# Replacements in a minibinder against SdhE

The target was FAD assembly factor SdhE from Alphaproteobacteria.

Target sequence: MPGKSLTSVKRGLRIAGRTLTVHISLKFDRGRSTMNYADRRKRALWRAGHRGTRELDLLMSQFAQDFLPTSETATQDAAQRMEQIEALQQVNDPDVQVWLQNPDSIPAELPEPLLSALRSFEYRT

Starting binder sequence: SNEALLNFATKIMEDIADKLDKLTSSPKGKKKFFDFVKKQNKKYKGVKMSAFVSDNGTVDIEIRGENAKKIKSQFKELKKFVEAA

All structures here were modeled, and all outcomes are predictions drawn from those models rather than measurements.

## 1. D60→E

Predicted binding was stronger with D60→E, and this candidate became the incumbent. On the binder's second strand, aspartate had hydrogen-bonded to target S25 and lain against H23 and W46. Glutamate stayed against S25 and W46, hydrogen-bonded to H23, and formed salt bridges with R43 and R47. Its extra methylene probably brought the charge within reach of these helical arginines.

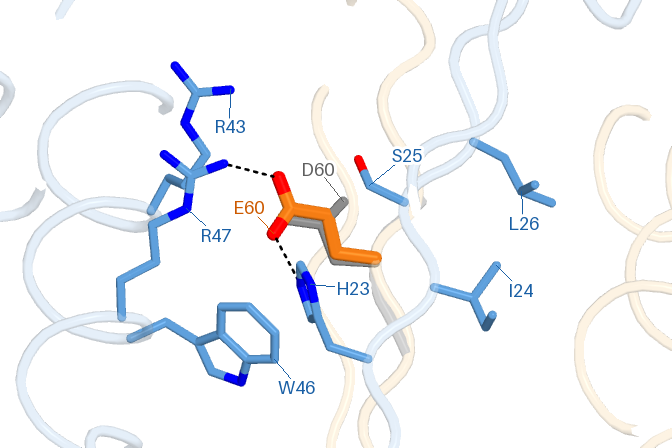
D60→E near target H23, S25, R43, W46 and R47, with the old side chain gray, the new one orange and target residues blue. In every panel, a dashed line is a polar contact in that particular model; the text counts only contacts that most of the models share.

## 2. A17→V/D21→Y

The first-helix pair A17→V/D21→Y was predicted to be damaging and was dropped. Valine kept alanine's contact with target F28 and added L6. Tyrosine lay against target P2, F28 and R30, but lacked aspartate's salt bridge and backbone hydrogen bond to R30. Losing that polar anchor is a plausible cause, though neither replacement was tested alone.

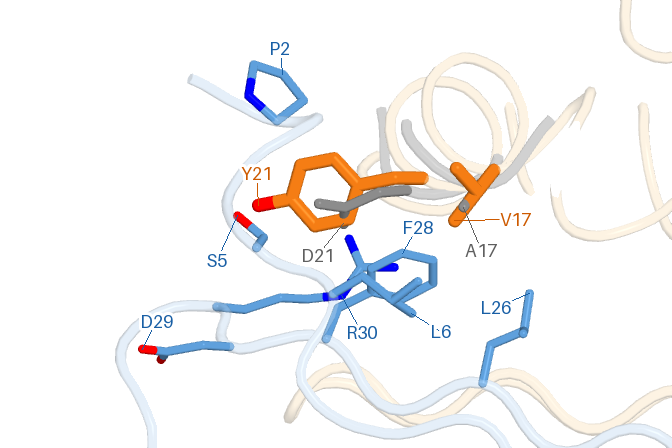
A17→V/D21→Y beside target P2, L6, F28 and R30.

## 3. F52→L/N56→A/E60→D

F52→L/N56→A/E60→D left predicted binding essentially unchanged, so the incumbent stayed. On the first strand, leucine retained phenylalanine's contacts with target R43 and W46 but lost M35 and K42. In the following loop, alanine gave up asparagine's contacts with target T34 and M35. Aspartate at 60 bridged to target R47 but no longer to R43. These losses do not explain the neutral result.

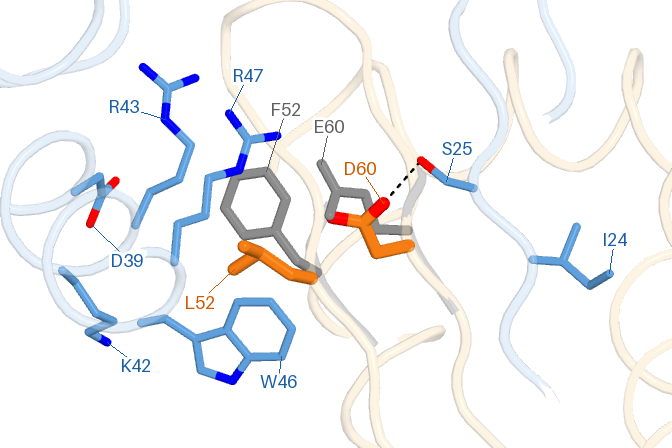
F52→L and E60→D among target S25, K42, R43, W46 and R47.

## 4. K48→R/E62→T

K48→R/E62→T was predicted to be advantageous and was carried forward. Neither residue at 48, on the first strand, made lasting contact with the target. On the second strand, threonine surrendered glutamate's salt bridge to target R14, kept T21 and W46, and added H23. Binder E60 also gained a hydrogen bond to target S25. Threonine, being compact and β-branched, suits a strand and is the likelier contributor, although its effect was not isolated.

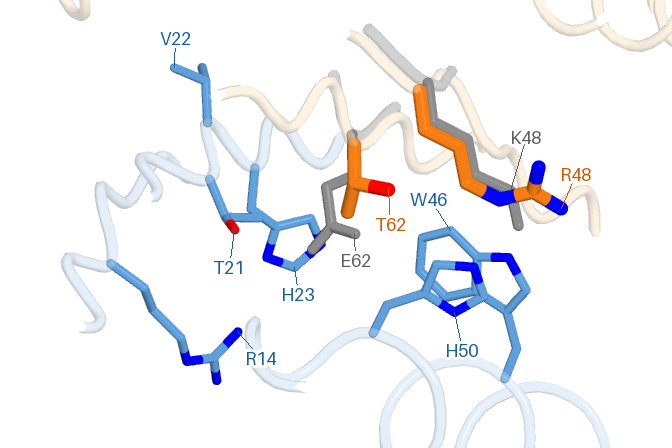
K48→R/E62→T, with target R14, T21, H23 and W46.

## 5. F52→L

On its own, F52→L gave weaker predicted binding and was set aside. Phenylalanine had spanned target M35, K42, R43 and W46, whereas leucine missed M35. Nearby, binder S54 and D55 lost contacts with target D39. The broad ring probably covers this surface better, but the same replacement was tolerated within candidate 3, so its cost seems to depend on context.

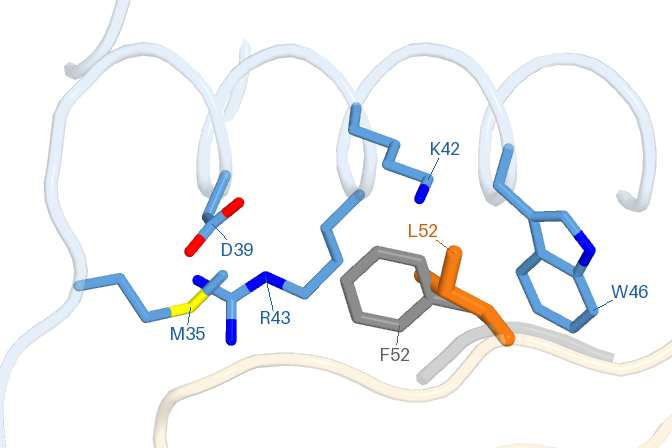
F52→L facing target M35, D39, K42, R43 and W46.

## 6. N2→I

N2→I was predicted to be tolerated, and the incumbent was retained. At the start of the first helix, asparagine had touched target L13, and isoleucine reached I15 as well. The added hydrophobic contact brought no evident benefit, perhaps because helix ends tend to be mobile.

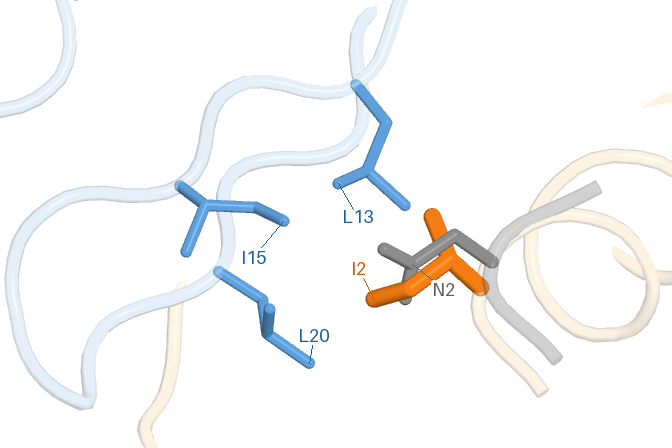
N2→I next to target L13, I15 and L20.

## 7. L6→A/T58→E/R64→T

With L6→A/T58→E/R64→T, predicted binding was stronger, making this the new incumbent. In the first helix, alanine kept leucine's contact with target R11 but lost G12. On the second strand, T58 had touched only target M35. Glutamate added contact with K27, a hydrogen bond to S25, and salt bridges to R43 and R47. Farther along, T64 hydrogen-bonded to target T21, replacing arginine's contacts with T19, T21 and G52 and its salt bridge to D57. Another acid facing the target's arginines is an attractive explanation, but the credit belongs to the replacements together.

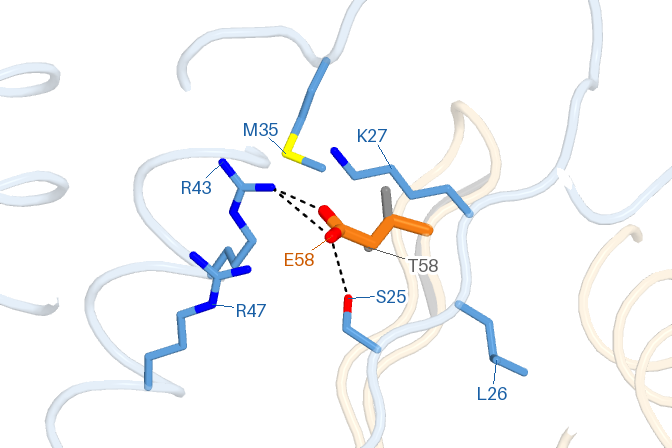
T58→E near target S25, K27, M35, R43 and R47.

## 8. E58→I/T62→E/T64→R

Predicted binding was weaker for E58→I/T62→E/T64→R, which was not kept. Isoleucine preserved contact with target K27 and M35 but could not supply glutamate's hydrogen bond or salt bridges. E62 regained the salt bridge to target R14 and traded H23 for H50, while R64 kept the hydrogen bond to T21 and touched T19. These gains apparently failed to offset the losses along the second strand.

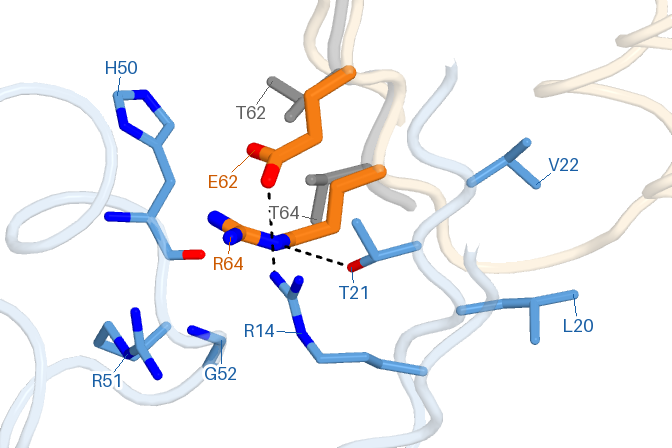
T62→E and T64→R alongside target R14, T21 and H50.

## 9. E58→N/T62→E

E58→N/T62→E was predicted to be severely damaging and was discarded. Asparagine touched target K27 and hydrogen-bonded to the F28 backbone, but lost S25, M35 and the arginine salt bridges. E62 kept threonine's neighbors and again paired with target R14. Elsewhere, binder T24 lost its hydrogen bonds to target R30. Like candidate 8, this one removed the charge at 58 while restoring glutamate at 62, so the two effects could not be separated.

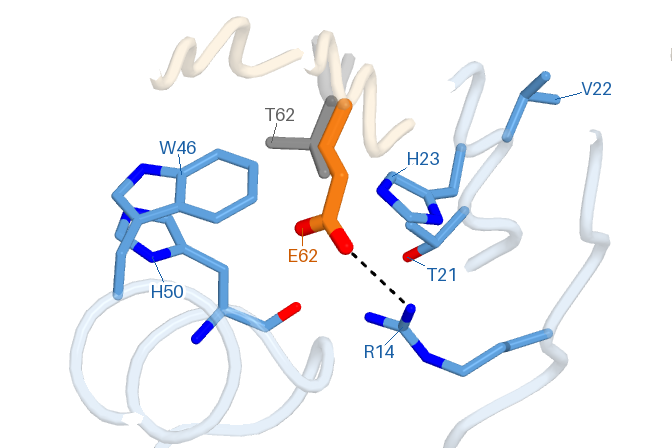
T62→E with target R14, T21, H23 and W46.

## 10. S50→W

Much weaker binding was predicted for S50→W, and the incumbent stood. On the first strand, serine had nestled against target W46 and H50 and hydrogen-bonded to both. Tryptophan touched the same rings without those bonds, and binder T62 lost its close fit against target T21 and H23, though it gained a hydrogen bond to H23. The site appears to suit a small hydroxyl-bearing residue far better than a bulky ring.

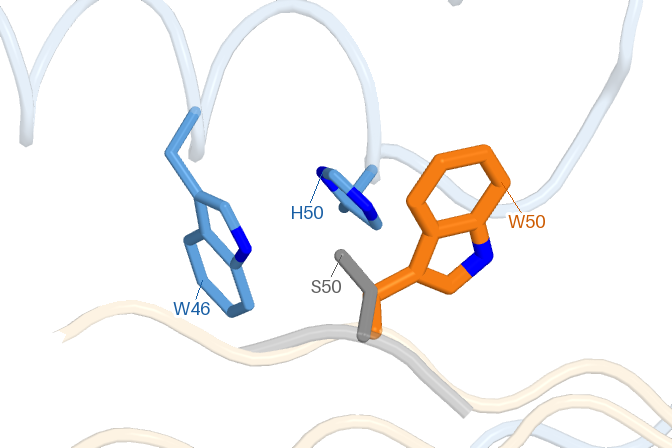
S50→W against target W46 and H50.

## 11. A17→L/D18→A

A17→L/D18→A weakened predicted binding and was not adopted. Leucine extended alanine's contact with target F28 to V9 and L26, while the replacement at 18 removed only a glancing contact with target K4. In the same helix, however, binder A9 lost target I24 and binder M13 lost L26. A larger residue at 17 may have unsettled the helix, consistent with candidate 2, although both candidates carried a second replacement.

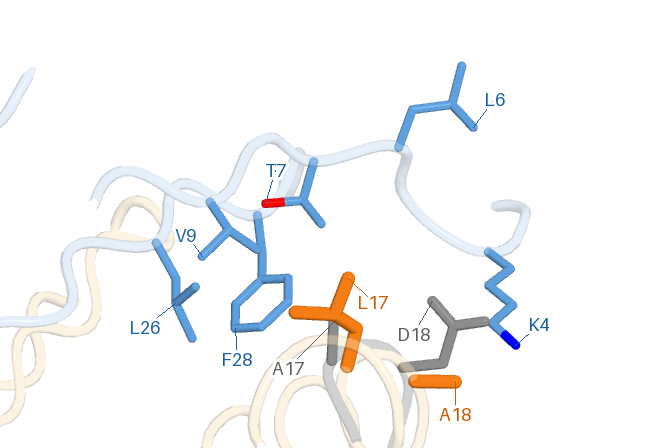
A17→L/D18→A near target K4, V9, L26 and F28.

## 12. T10→M/I71→V

T10→M/I71→V made no appreciable difference to predicted binding and was not carried forward. In the first helix, methionine settled against target V9 and R11, which threonine had only grazed. In the third helix, valine touched target V22 where isoleucine had touched L20, exchanging one hydrophobic neighbor for another.

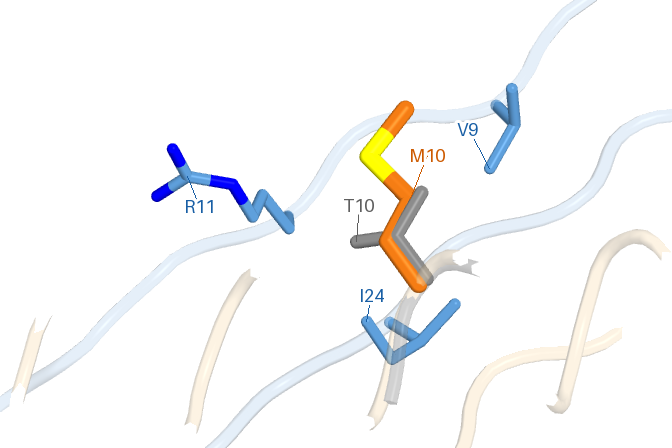
T10→M beside target V9, R11 and I24.

## 13. A51→L/N56→S/E60→I

The combination A51→L/N56→S/E60→I was predicted to be highly damaging and was rejected. The modeled binder shifted to a different pose. Position 51, on the first strand, lost its backbone hydrogen bond to target W46 and merely brushed V91. S56 left target T34 and M35 for a hydrogen bond to E83. I60 lay against target S25 and P111, without glutamate's bonds to H23 and R47. Binder S50 also lost its hydrogen bonds to target W46 and H50. Removing the acid may have contributed, but the rearrangement could not be assigned to any one replacement.

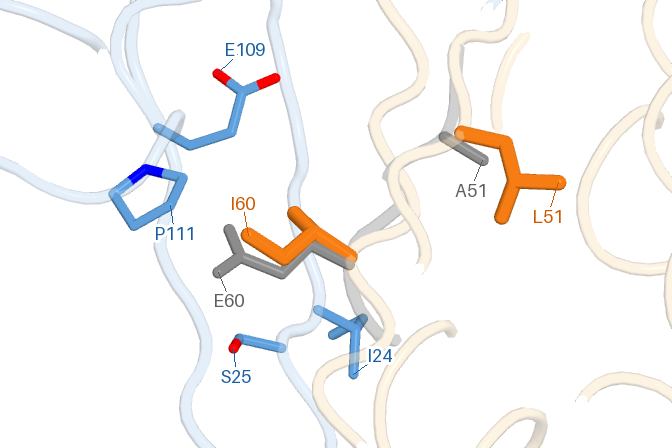
E60→I and A51→L with target I24, S25, E109 and P111, the old binder laid onto the new pose.

## 14. N2→D/E14→Q

Predicted binding held steady with N2→D/E14→Q, leaving the incumbent in place. Aspartate touched target L13 as asparagine had, and glutamine, like glutamate, only skimmed target V9. Neither first-helix position had a charged partner on the target, which may explain the indifference to charge.

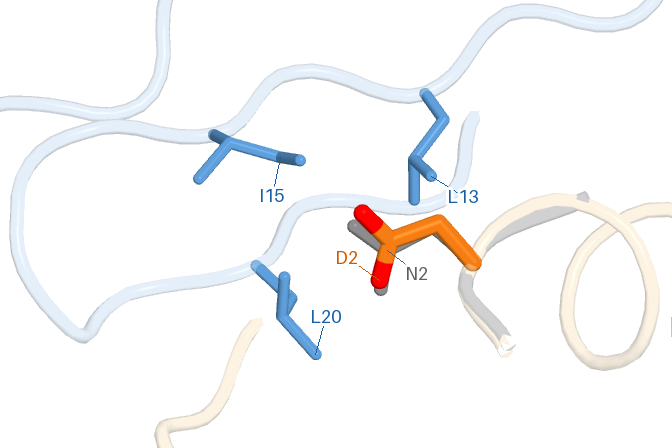
N2→D near target L13, I15 and L20.

## 15. L5→Y

L5→Y was predicted to be tolerated but did not displace the incumbent. Leucine, early in the first helix, had rested against target V22, whereas tyrosine found no persistent partner. That leucine contact therefore seemed dispensable.

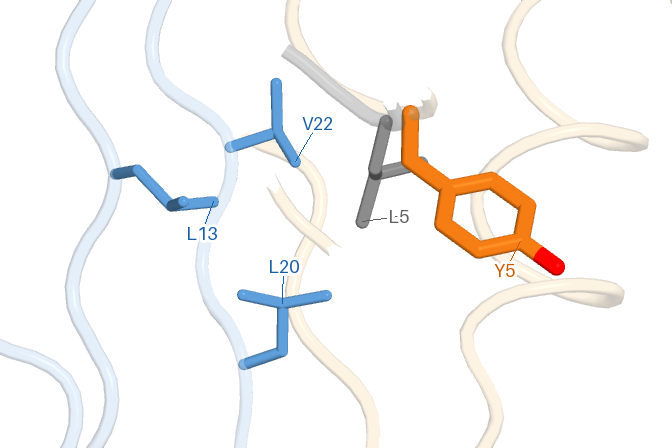
L5→Y with target L13, L20 and V22.

## 16. N2→I

Tried on the present incumbent, N2→I again produced no clear change in predicted binding and was not kept. Isoleucine once more added target I15 to the L13 contact, reinforcing the inference that this helix tip contributes little.

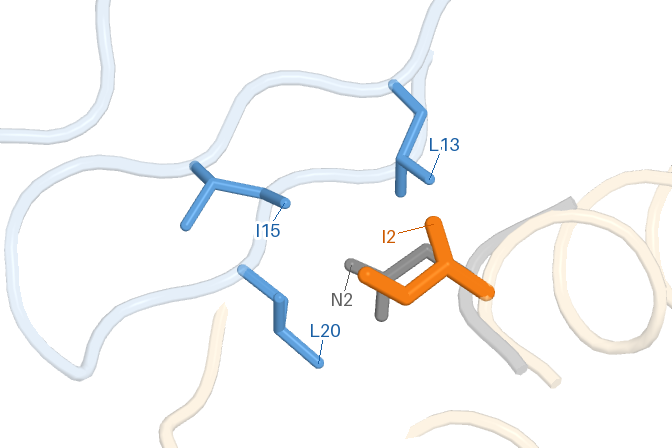
N2→I beside target L13, I15 and L20.

## The resulting design

Candidate 7 was the best overall, carrying L6→A/K48→R/T58→E/D60→E/E62→T/R64→T. Its predicted binding was much stronger than that of the starting binder, and its interface was modeled with confidence.

Final binder sequence: SNEALANFATKIMEDIADKLDKLTSSPKGKKKFFDFVKKQNKKYKGVRMSAFVSDNGEVEITITGENAKKIKSQFKELKKFVEAA

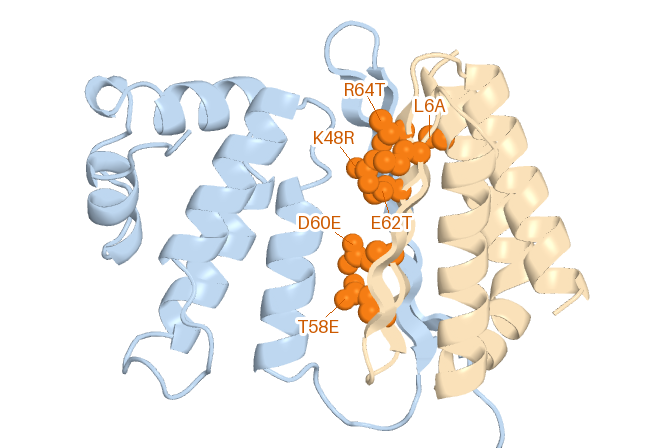
The final complex, with the target pale blue, the binder pale orange and side chains that differ from the start as orange spheres.

## What the predictions favor

The favored design paired its second strand with the target's L20–F28 strand through backbone hydrogen bonds from binder G57, V59, I61, I63 and G65. Along that strand, the predictions favor glutamates at 58 and 60, near target R43 and R47, and compact threonines at 62 and 64, beside target T21. Of these, only glutamate at 60 was supported by a single replacement.

Around target W46, they favor a small hydrogen-bonding serine at binder 50 and a broad phenylalanine at 52. In the first helix, they favor keeping alanine at 17 against target F28 and aspartate at 21 paired with R30, though that evidence came from paired replacements. Binder positions 2, 5, 10, 14 and 71 tolerated the substitutions tried.

The predictions argue against a bulky ring at 50 and, less firmly, against leucine at 52, larger residues at 17, uncharged residues at 58 or 60, and glutamate at 62. Extra hydrophobic contact at the helix tip offered no predicted gain.